The target is peptide deformylase from Planctomycetota, an enzyme that removes the formyl group from newly made proteins. The site is a loop-lined cleft beside a helix, together with the neighboring strands. The binder is a helical miniprotein of 65 residues. All structures and binding effects here are predicted, not measured.

Target sequence: MLLEIAQMGQPVLRAVGGEVDVETIRTPEFQAFLDSMIETMHEGHGIGLAAPQVFKSSRIFVANIMPMPTEKSDGGVEVFINPKILGFSEEASGTWEGCLSIEGILVYVTRPLGIQVEYLDRHAEQKSMVIEGYAARVFQHEFDHLDGILTLDRAEDTRDIIIATELDAAQEDRRRRAQASDEEEDA

Starting binder: MDDFKWEEFEAKSNEYALRILKEIASKFNDELGSLSEEEMKAIAADREAFNEFMNKFQAKGYYYI

Co-folded model of the target and the binder:
């Protein structure tokens, strides 16, 4: 069943999601909700989707970030229940992020390139892993939703928030600003 | 961190990037449709190049994170 996706301005996107009672995970109702989230993520062309984005203030997200399919996943999609980030790499990089709850907007966000995480999967089994690169960015984006944090909150400057169709101009301006800064340091 | 293998993690990150590029090409039949397998592998291994493609697809509404 496709779920409605909350748009920025909805109060649920700003709430801190409640921890999931582990005993509820294996119930048919909970499993049906997870299937609906995954279907909704795919239909919306999301690499990830967090439960607050479908009006459920719970510490749940789904994300297409696994390098190899498993028998317990839909392709590369994994379910993350009560996730925790245990550590961050020192190395970070920036790029533009779009969000299903903020249509037509991209935000330039700098994030650690690597993270160490723990979570419960859809079978209530404890998992841990180290995630790097774009998959780590997706995990952190979805994790932020569980704390009521939107990509806009991660912008360091309002120039890092753009209308998506203006990407080429914004990238040229960013490159120009970086070049000017390097020339000042060298001088 | 004795069991931490940077080379193994880098290879898995590149595999993921390649899988996502192929998914986009199969779904949207756009600019990626003209790329060879070797070109997609090269993009997947280059964080800046990969990000540039993903930014363009997010700007077009093909993907969100």
């Amino acid at each position: 069943m496709l779920l409605e996706i909350a748009q920025m301005g909805q109060p649920v996107l700003r709430a801190v999601g409640g921890e999931v009672d582990v005993e509820t995970i294996r119930t048919p109702e909970f499993q049906a909700f997870l299937d609906s989230m995954i279907e909704t993520m795919h239909e919306g062309h999301g690499i990830g989707l967090a439960a607050p984005q479908v009006f459920k203030s719970s510490r749940i997200f789904v994300a297409n970030i696994m390098p190899m399919p498993t028998e317990k996943s839909d392709g590369g999609v994994e379910v993350f229940i009560n996730p925790k980030i245990l550590g961050f790499s020192e190395e970070a990089s920036g790029t533009w992020e779009g969000c299903l709850s903020i249509e037509g907007i991209l935000v330039y966000v700098t994030r650690p390139l690597g993270i160490q995480v723990e979570y419960l999967d859809r079978h209530a089994e404890q998992k841990s892993m180290v995630i790097e690169g774009y998959a780590a960015r997706v995990f952190q984006h979805e994790f932020d939703h569980l704390d009521g944090i939107l990509t806009l909150d991660r912008a360091e400057d309002t120039r890092d928030i753009i209308i998506a169709t203006e990407l080429d101009a914004a990238q040229e301006d960013r490159r120009r600003r970086a070049q000017a800064s390097d020339e000042e340091e060298d001088a | 961190m004795d069991d931490f293998k940077w080379e193994e993690f880098e290879a898995k990150s590149n595999e993921y990037a390649l899988r996502i590029l192929k998914e986009i090409a199969s779904k949207f039949n756009d600019e990626l449709g003209s790329l060879s397998e070797e070109e997609m592998k090269a993009i997947a291994a280059d964080r800046e190049a990969f990000n540039e493609f993903m930014n363009k697809f997010q700007a077009k509404g093909y993907y969100y994170i």

Edits always refer to the binder. Each mutant is built on and compared with the baseline, the best design so far.

## Mutant 1: I20N/Y63N

Binder I20, in the first helix, grazes target N64, and Y63, in the tail, rests on target I47. Calculations indicate that I20N/Y63N strongly disfavors complex formation. N63 still reaches target I47 and forms a backbone hydrogen bond with H45, but binder E23 and F28 lose their contacts. Replacing two hydrophobic side chains with small amides may loosen the local packing.

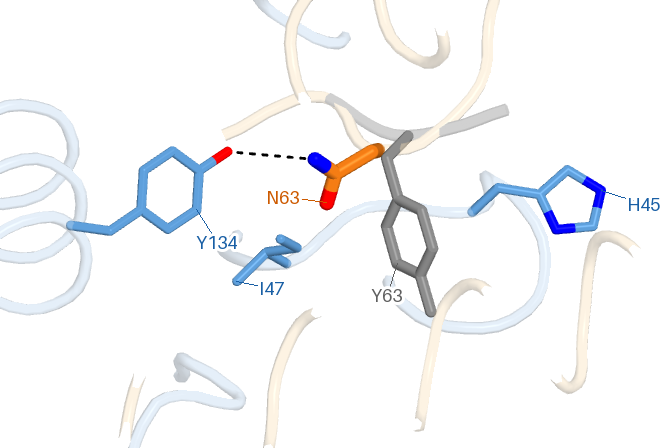
Y63N near target H45, I47 and Y134, with the old side chain gray, the new one orange and target residues blue. Each close-up shows one of several predicted models, with close polar atoms joined by dashes; some don't hold up in repeat predictions, and the text doesn't count them.

## Mutant 2: K12E/A59H

Binder K12, in the first helix, brushes target P67, while A59, in the third, sits against target L167. Computationally, K12E/A59H binds less favorably than the baseline. E12 has no lasting contact, and H59 adds target T165. The charge reversal may be unwelcome near acidic target E132, or histidine may be too bulky.

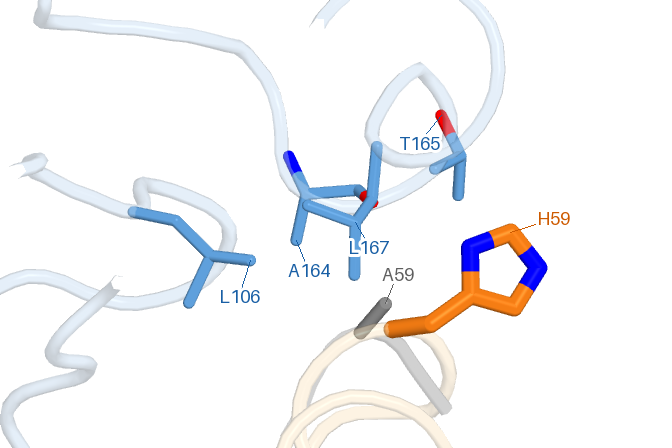
A59H with target L106, A164, T165 and L167.

## Mutant 3: S13P/Y64F

Binder S13 lightly touches target E132 and G133. Binder Y64 lies against target G98, C99 and L100 and makes backbone hydrogen bonds to H45 and I47. Carrying S13P/Y64F, the binder is predicted to bind about as well as the baseline. P13 loses contact, but F64 keeps the tyrosine's interactions, suggesting that the hydroxyl contributes little here.

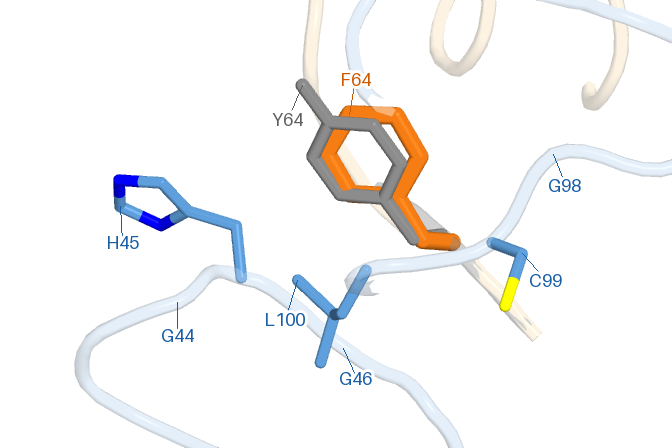
Y64F between target G44–G46 and G98–L100.

## Mutant 4: F28L/A59I

Binder F28 leans on target H45, and A59 on target L167. Calculations indicate that F28L/A59I strongly disfavors the complex. L28 no longer reaches the target, and I59 finds no new partner. Mutant 3 loses the same H45 contact without penalty, so crowding at position 59 or altered packing within the binder may matter more.

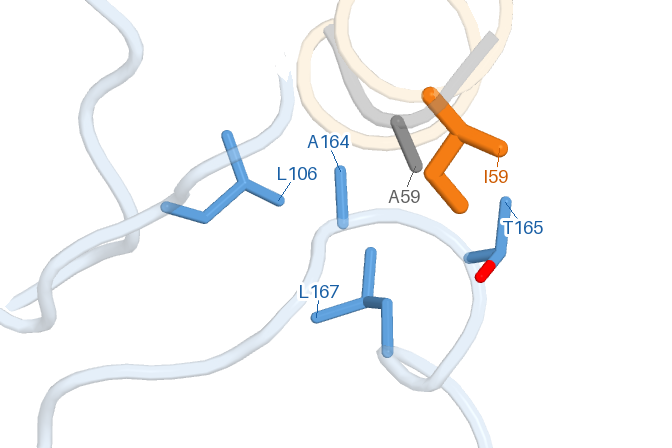
A59I with target L106, A164, T165 and L167.

## Mutant 5: F4L/I65L

Binder F4, near the N-terminus, touches target V130. The binder's last residue, I65, sits among target I47, E97, Y134, R137, V138 and H141, with a backbone hydrogen bond to G98. Computationally, F4L/I65L binds comparably to the baseline. L4 loses contact, while L65 keeps everything except target I47. Leucine, an isomer of isoleucine, apparently fills the pocket similarly.

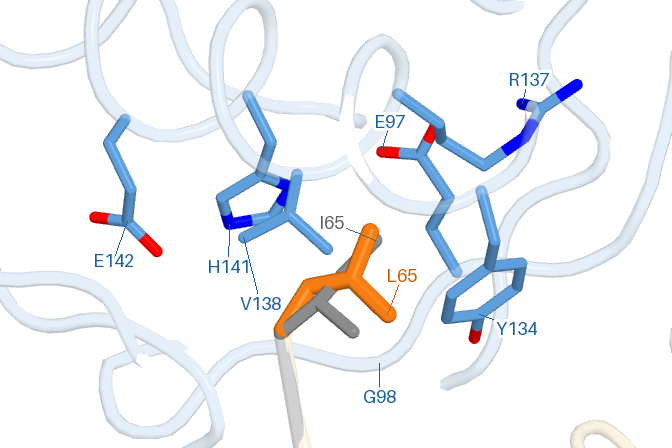
I65L with target E97, G98, Y134, R137, V138 and H141.

## Mutant 6: N55V/I65N

Binder N55, in the third helix, hydrogen-bonds to target T95 and touches W96 and L167. Binder I65 occupies the pocket just described. With N55V/I65N, predicted binding is essentially unchanged. V55 cannot make the hydrogen bond, N65 gives up most pocket contacts, and binder Q58 swaps its backbone partners for target Y134. New hydrogen bonds may compensate, from the N65 backbone to target L100 and from binder E52 to target Q171.

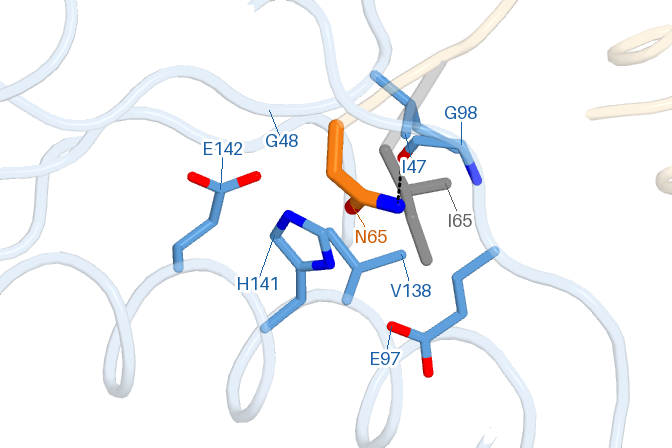
I65N with target I47, G48, E97, G98, V138 and H141.

## Mutant 7: Y16V/Q58S

Binder Y16 hydrogen-bonds to the target N64 backbone and spans target I65, P67, Y134 and A135. Binder Q58 hydrogen-bonds to the backbone of target W96 and G98. Calculations indicate that Y16V/Q58S disfavors complex formation. V16 reaches only target I65–P67, and S58 merely skims L106 and A164. Both side chains seem too short to bridge the same gaps.

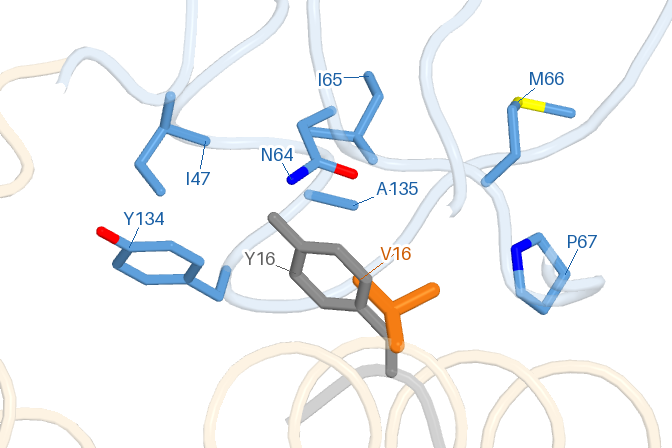
Y16V with target N64–P67, Y134 and A135.

## Mutant 8: S13H/E52D

Binder S13 has only a slight hold on target E132 and G133, and E52, in the third helix, has no steady partner. Computationally, S13H/E52D binds more favorably and becomes the baseline. H13 lies against target G133 and Y134, D52 grazes Q171, and the binder's N-terminus shifts along the target strands. A ring could cover the exposed surface at glycine better than serine does, though neither edit is tested alone.

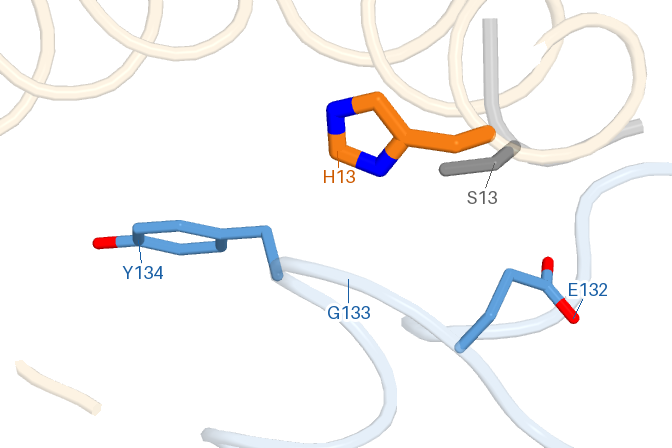
S13H with target E132, G133 and Y134.

## Mutant 9: F4Y/F28S

Binder F4 now nestles among target S89, L113, G114 and E132, and F28 still meets target H45. Carrying F4Y/F28S, the binder is probably much weaker than the baseline. Y4 only brushes target V130, S28 loses contact, and binder M1 leaves target G87–S89. The added hydroxyl may fit poorly, or losing the ring at position 28 may unsettle the binder.

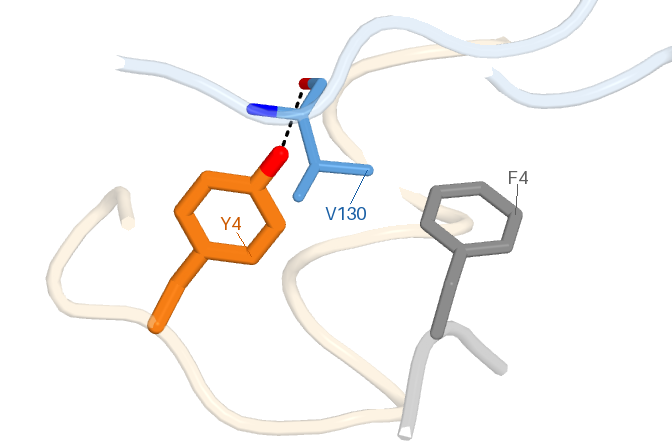
F4Y near target V130, with the old binder laid onto the new pose.

## Mutant 10: D2F/I65L

Binder D2 sits near target E90, which shares its negative charge, and I65 fills the terminal pocket. Calculations indicate that D2F/I65L favors complex formation, so both edits join the baseline. F2 spreads over target G87–S89, G114–Q116 and V130, partly replacing binder M1, while L65 keeps the isoleucine's contacts. Trading charge repulsion for aromatic packing is a plausible explanation, although the edits are not separated.

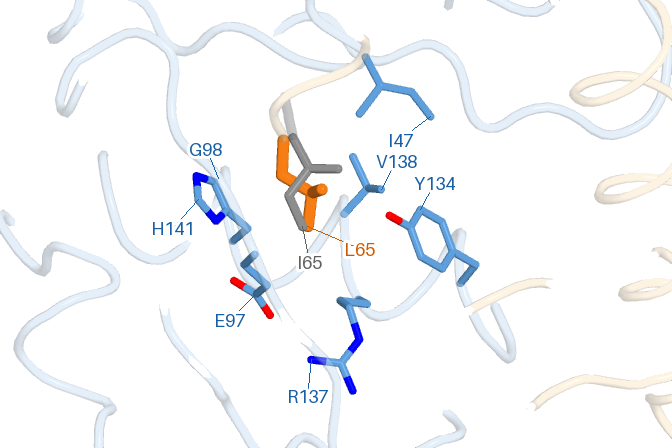
I65L with target I47, E97, G98, Y134, R137, V138 and H141.

## Mutant 11: F4L/K12M

Binder F4 touches target S89, L113, G114, V130 and E132. Binder K12 now forms a salt bridge with target E132 and a hydrogen bond to the V130 backbone. Computationally, F4L/K12M binds far less favorably than the baseline. L4 retains only target V130, and uncharged M12 loses both polar interactions. F4L is tolerated in mutant 5, so the cost may come from K12M or from F4 now having more contacts to lose.

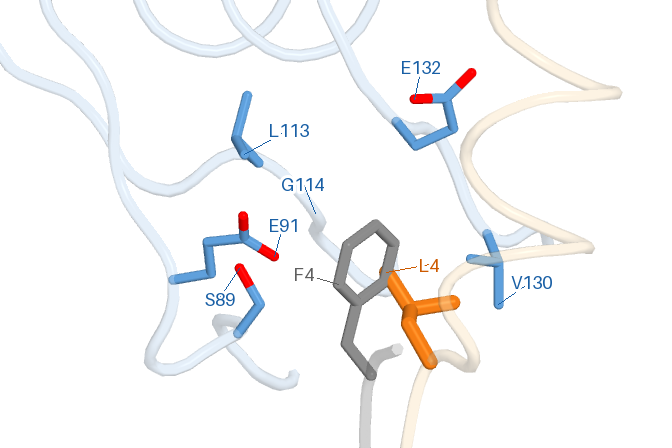
F4L with target S89, L113, G114, V130 and E132.

## Mutant 12: N51K/Q58M

Binder N51, in the third helix, rests on target T95, and Q58 hydrogen-bonds to the backbone of target W96 and G98. Carrying N51K/Q58M, the binder is probably weaker than the baseline. K51 gains hydrogen bonds to target S93 and G94, while M58 just lies against E97. Methionine may leave backbone groups unpaired where glutamine's amide can satisfy them, though mutant 6 shows that the amide's partners can vary.

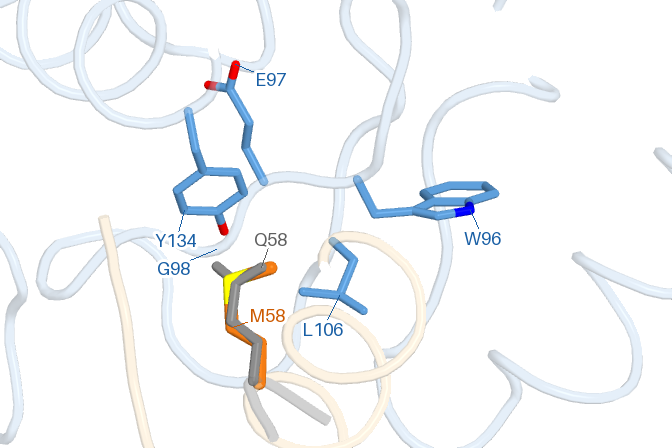
Q58M with target W96, E97, G98, L106 and Y134.

## Mutant 13: I20A/R47A

Binder I20 grazes target I47 and N64, and binder R47, in the third helix, lies against target L113. Calculations indicate that I20A/R47A strongly disfavors the complex. Neither alanine holds a contact, and binder Y16 and R19 rearrange their hydrogen bonds to the target backbone. The direct losses look small for such an effect, so I20 may support the packing around it, as mutant 1 also suggests.

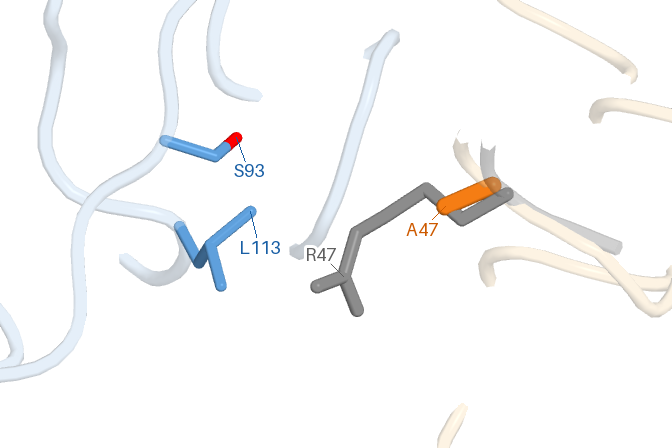
R47A with target S93 and L113.

## Mutant 14: E23Q/K56W

Binder E23, in the first helix, hydrogen-bonds to target N64, and K56, in the third, brushes target L167. Computationally, E23Q/K56W binds much less favorably than the baseline. Q23 keeps its bond and adds one to the target G75 backbone, while W56 remains peripheral. The binder's N-terminal contacts shift, but the local contacts do not explain the drop.

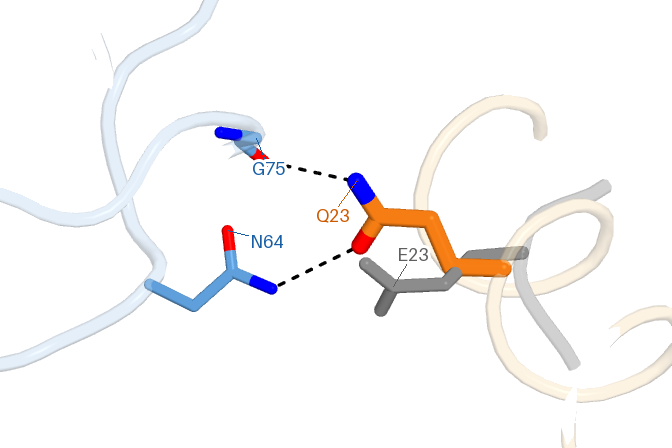
E23Q with target N64 and G75.

## Mutant 15: R47E/Y63L

Binder R47 touches target L113. Binder Y63 rests on target I47 and makes a backbone hydrogen bond to H45. With R47E/Y63L, the binder is probably weaker than the baseline. E47 hydrogen-bonds to target S93, and L63 keeps I47 but loses H45. An acid may be poorly placed near target E91 and E132, and the tail may sit less well without this ring.

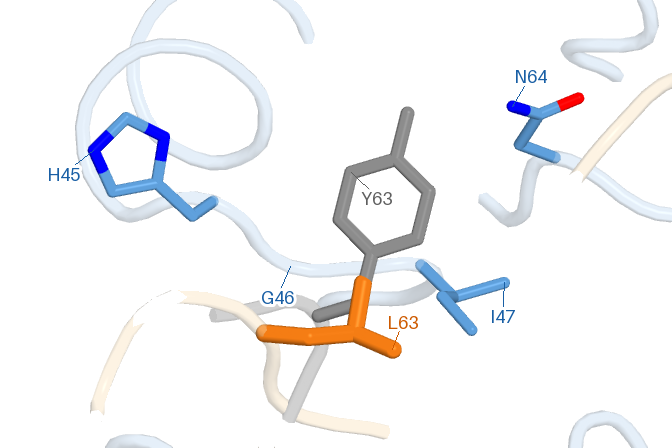
Y63L with target H45, G46, I47 and N64.

## Mutant 16: W6K/F9R

Early in the first helix, binder W6 covers target L113, E132 and G133, and F9 covers V130 and E132. Calculations indicate that W6K/F9R disfavors complex formation. K6 scarcely reaches target E91, R9 forms salt bridges with E91 and E132, and binder F2 and F4 lose some contacts. Exposed charge pairs apparently do not replace the surface buried by the rings.

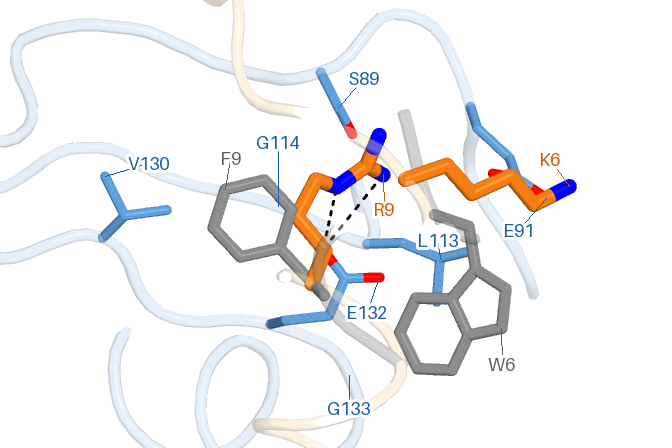
W6K/F9R with target S89, E91, L113, V130, E132 and G133.

## Mutant 17: F2T/F4L

Binder F2 and F4 together cover the target strands around S89, G114 and V130. Computationally, F2T/F4L binds far less favorably than the baseline. T2 has no lasting contact, L4 touches only target I115 and V130, and binder K12 loses its salt bridge. Removing both rings probably weakens the anchoring of this whole end.

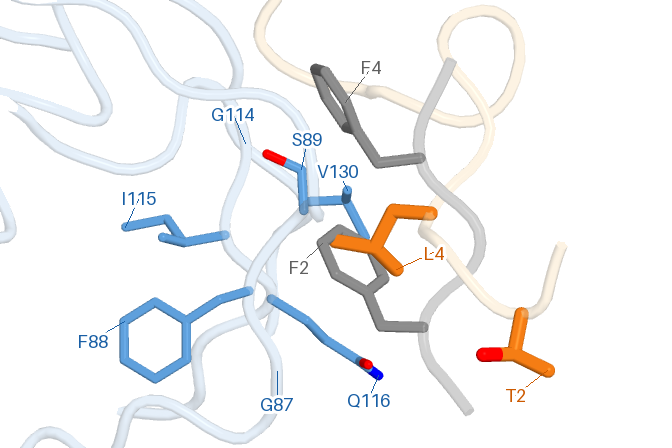
F2T/F4L with target G87–S89, G114–Q116 and V130.

## What the predictions favor

The best design is mutant 10, carrying D2F/S13H/E52D/I65L. It is predicted to bind far better than the start, with a confidently modelled interface.

Final binder: MFDFKWEEFEAKHNEYALRILKEIASKFNDELGSLSEEEMKAIAADREAFNDFMNKFQAKGYYYL

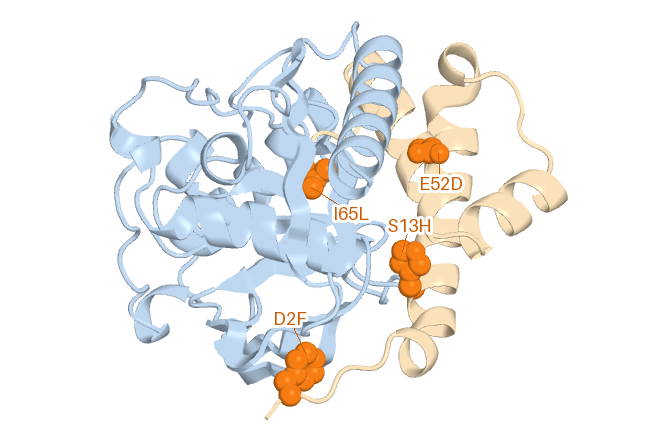
The final complex, with the target pale blue, the binder pale orange and side chains that differ from the start as orange spheres.

The edits come in pairs, so single-position preferences are inferences. The predictions favor aromatic side chains at binder positions 2, 4, 6 and 9, over the target surface around G114, V130 and E132. They also favor rings at binder positions 13 and 16, beside target Y134. Among polar contacts, they favor binder K12 pairing with target E132 and a glutamine at 58 that can reach the target W96–G98 backbone.

The binder's tail holds the cleft through backbone hydrogen bonds to target H45, I47 and G98, and its last side chains are more forgiving. Position 64 accepts tyrosine or phenylalanine, and 65 accepts leucine, isoleucine or, alongside N55V, asparagine.

The predictions argue against shrinking binder I20, F28, R47 or Y63, enlarging A59, placing acids near the target's glutamates, and trading aromatic packing for exposed salt bridges.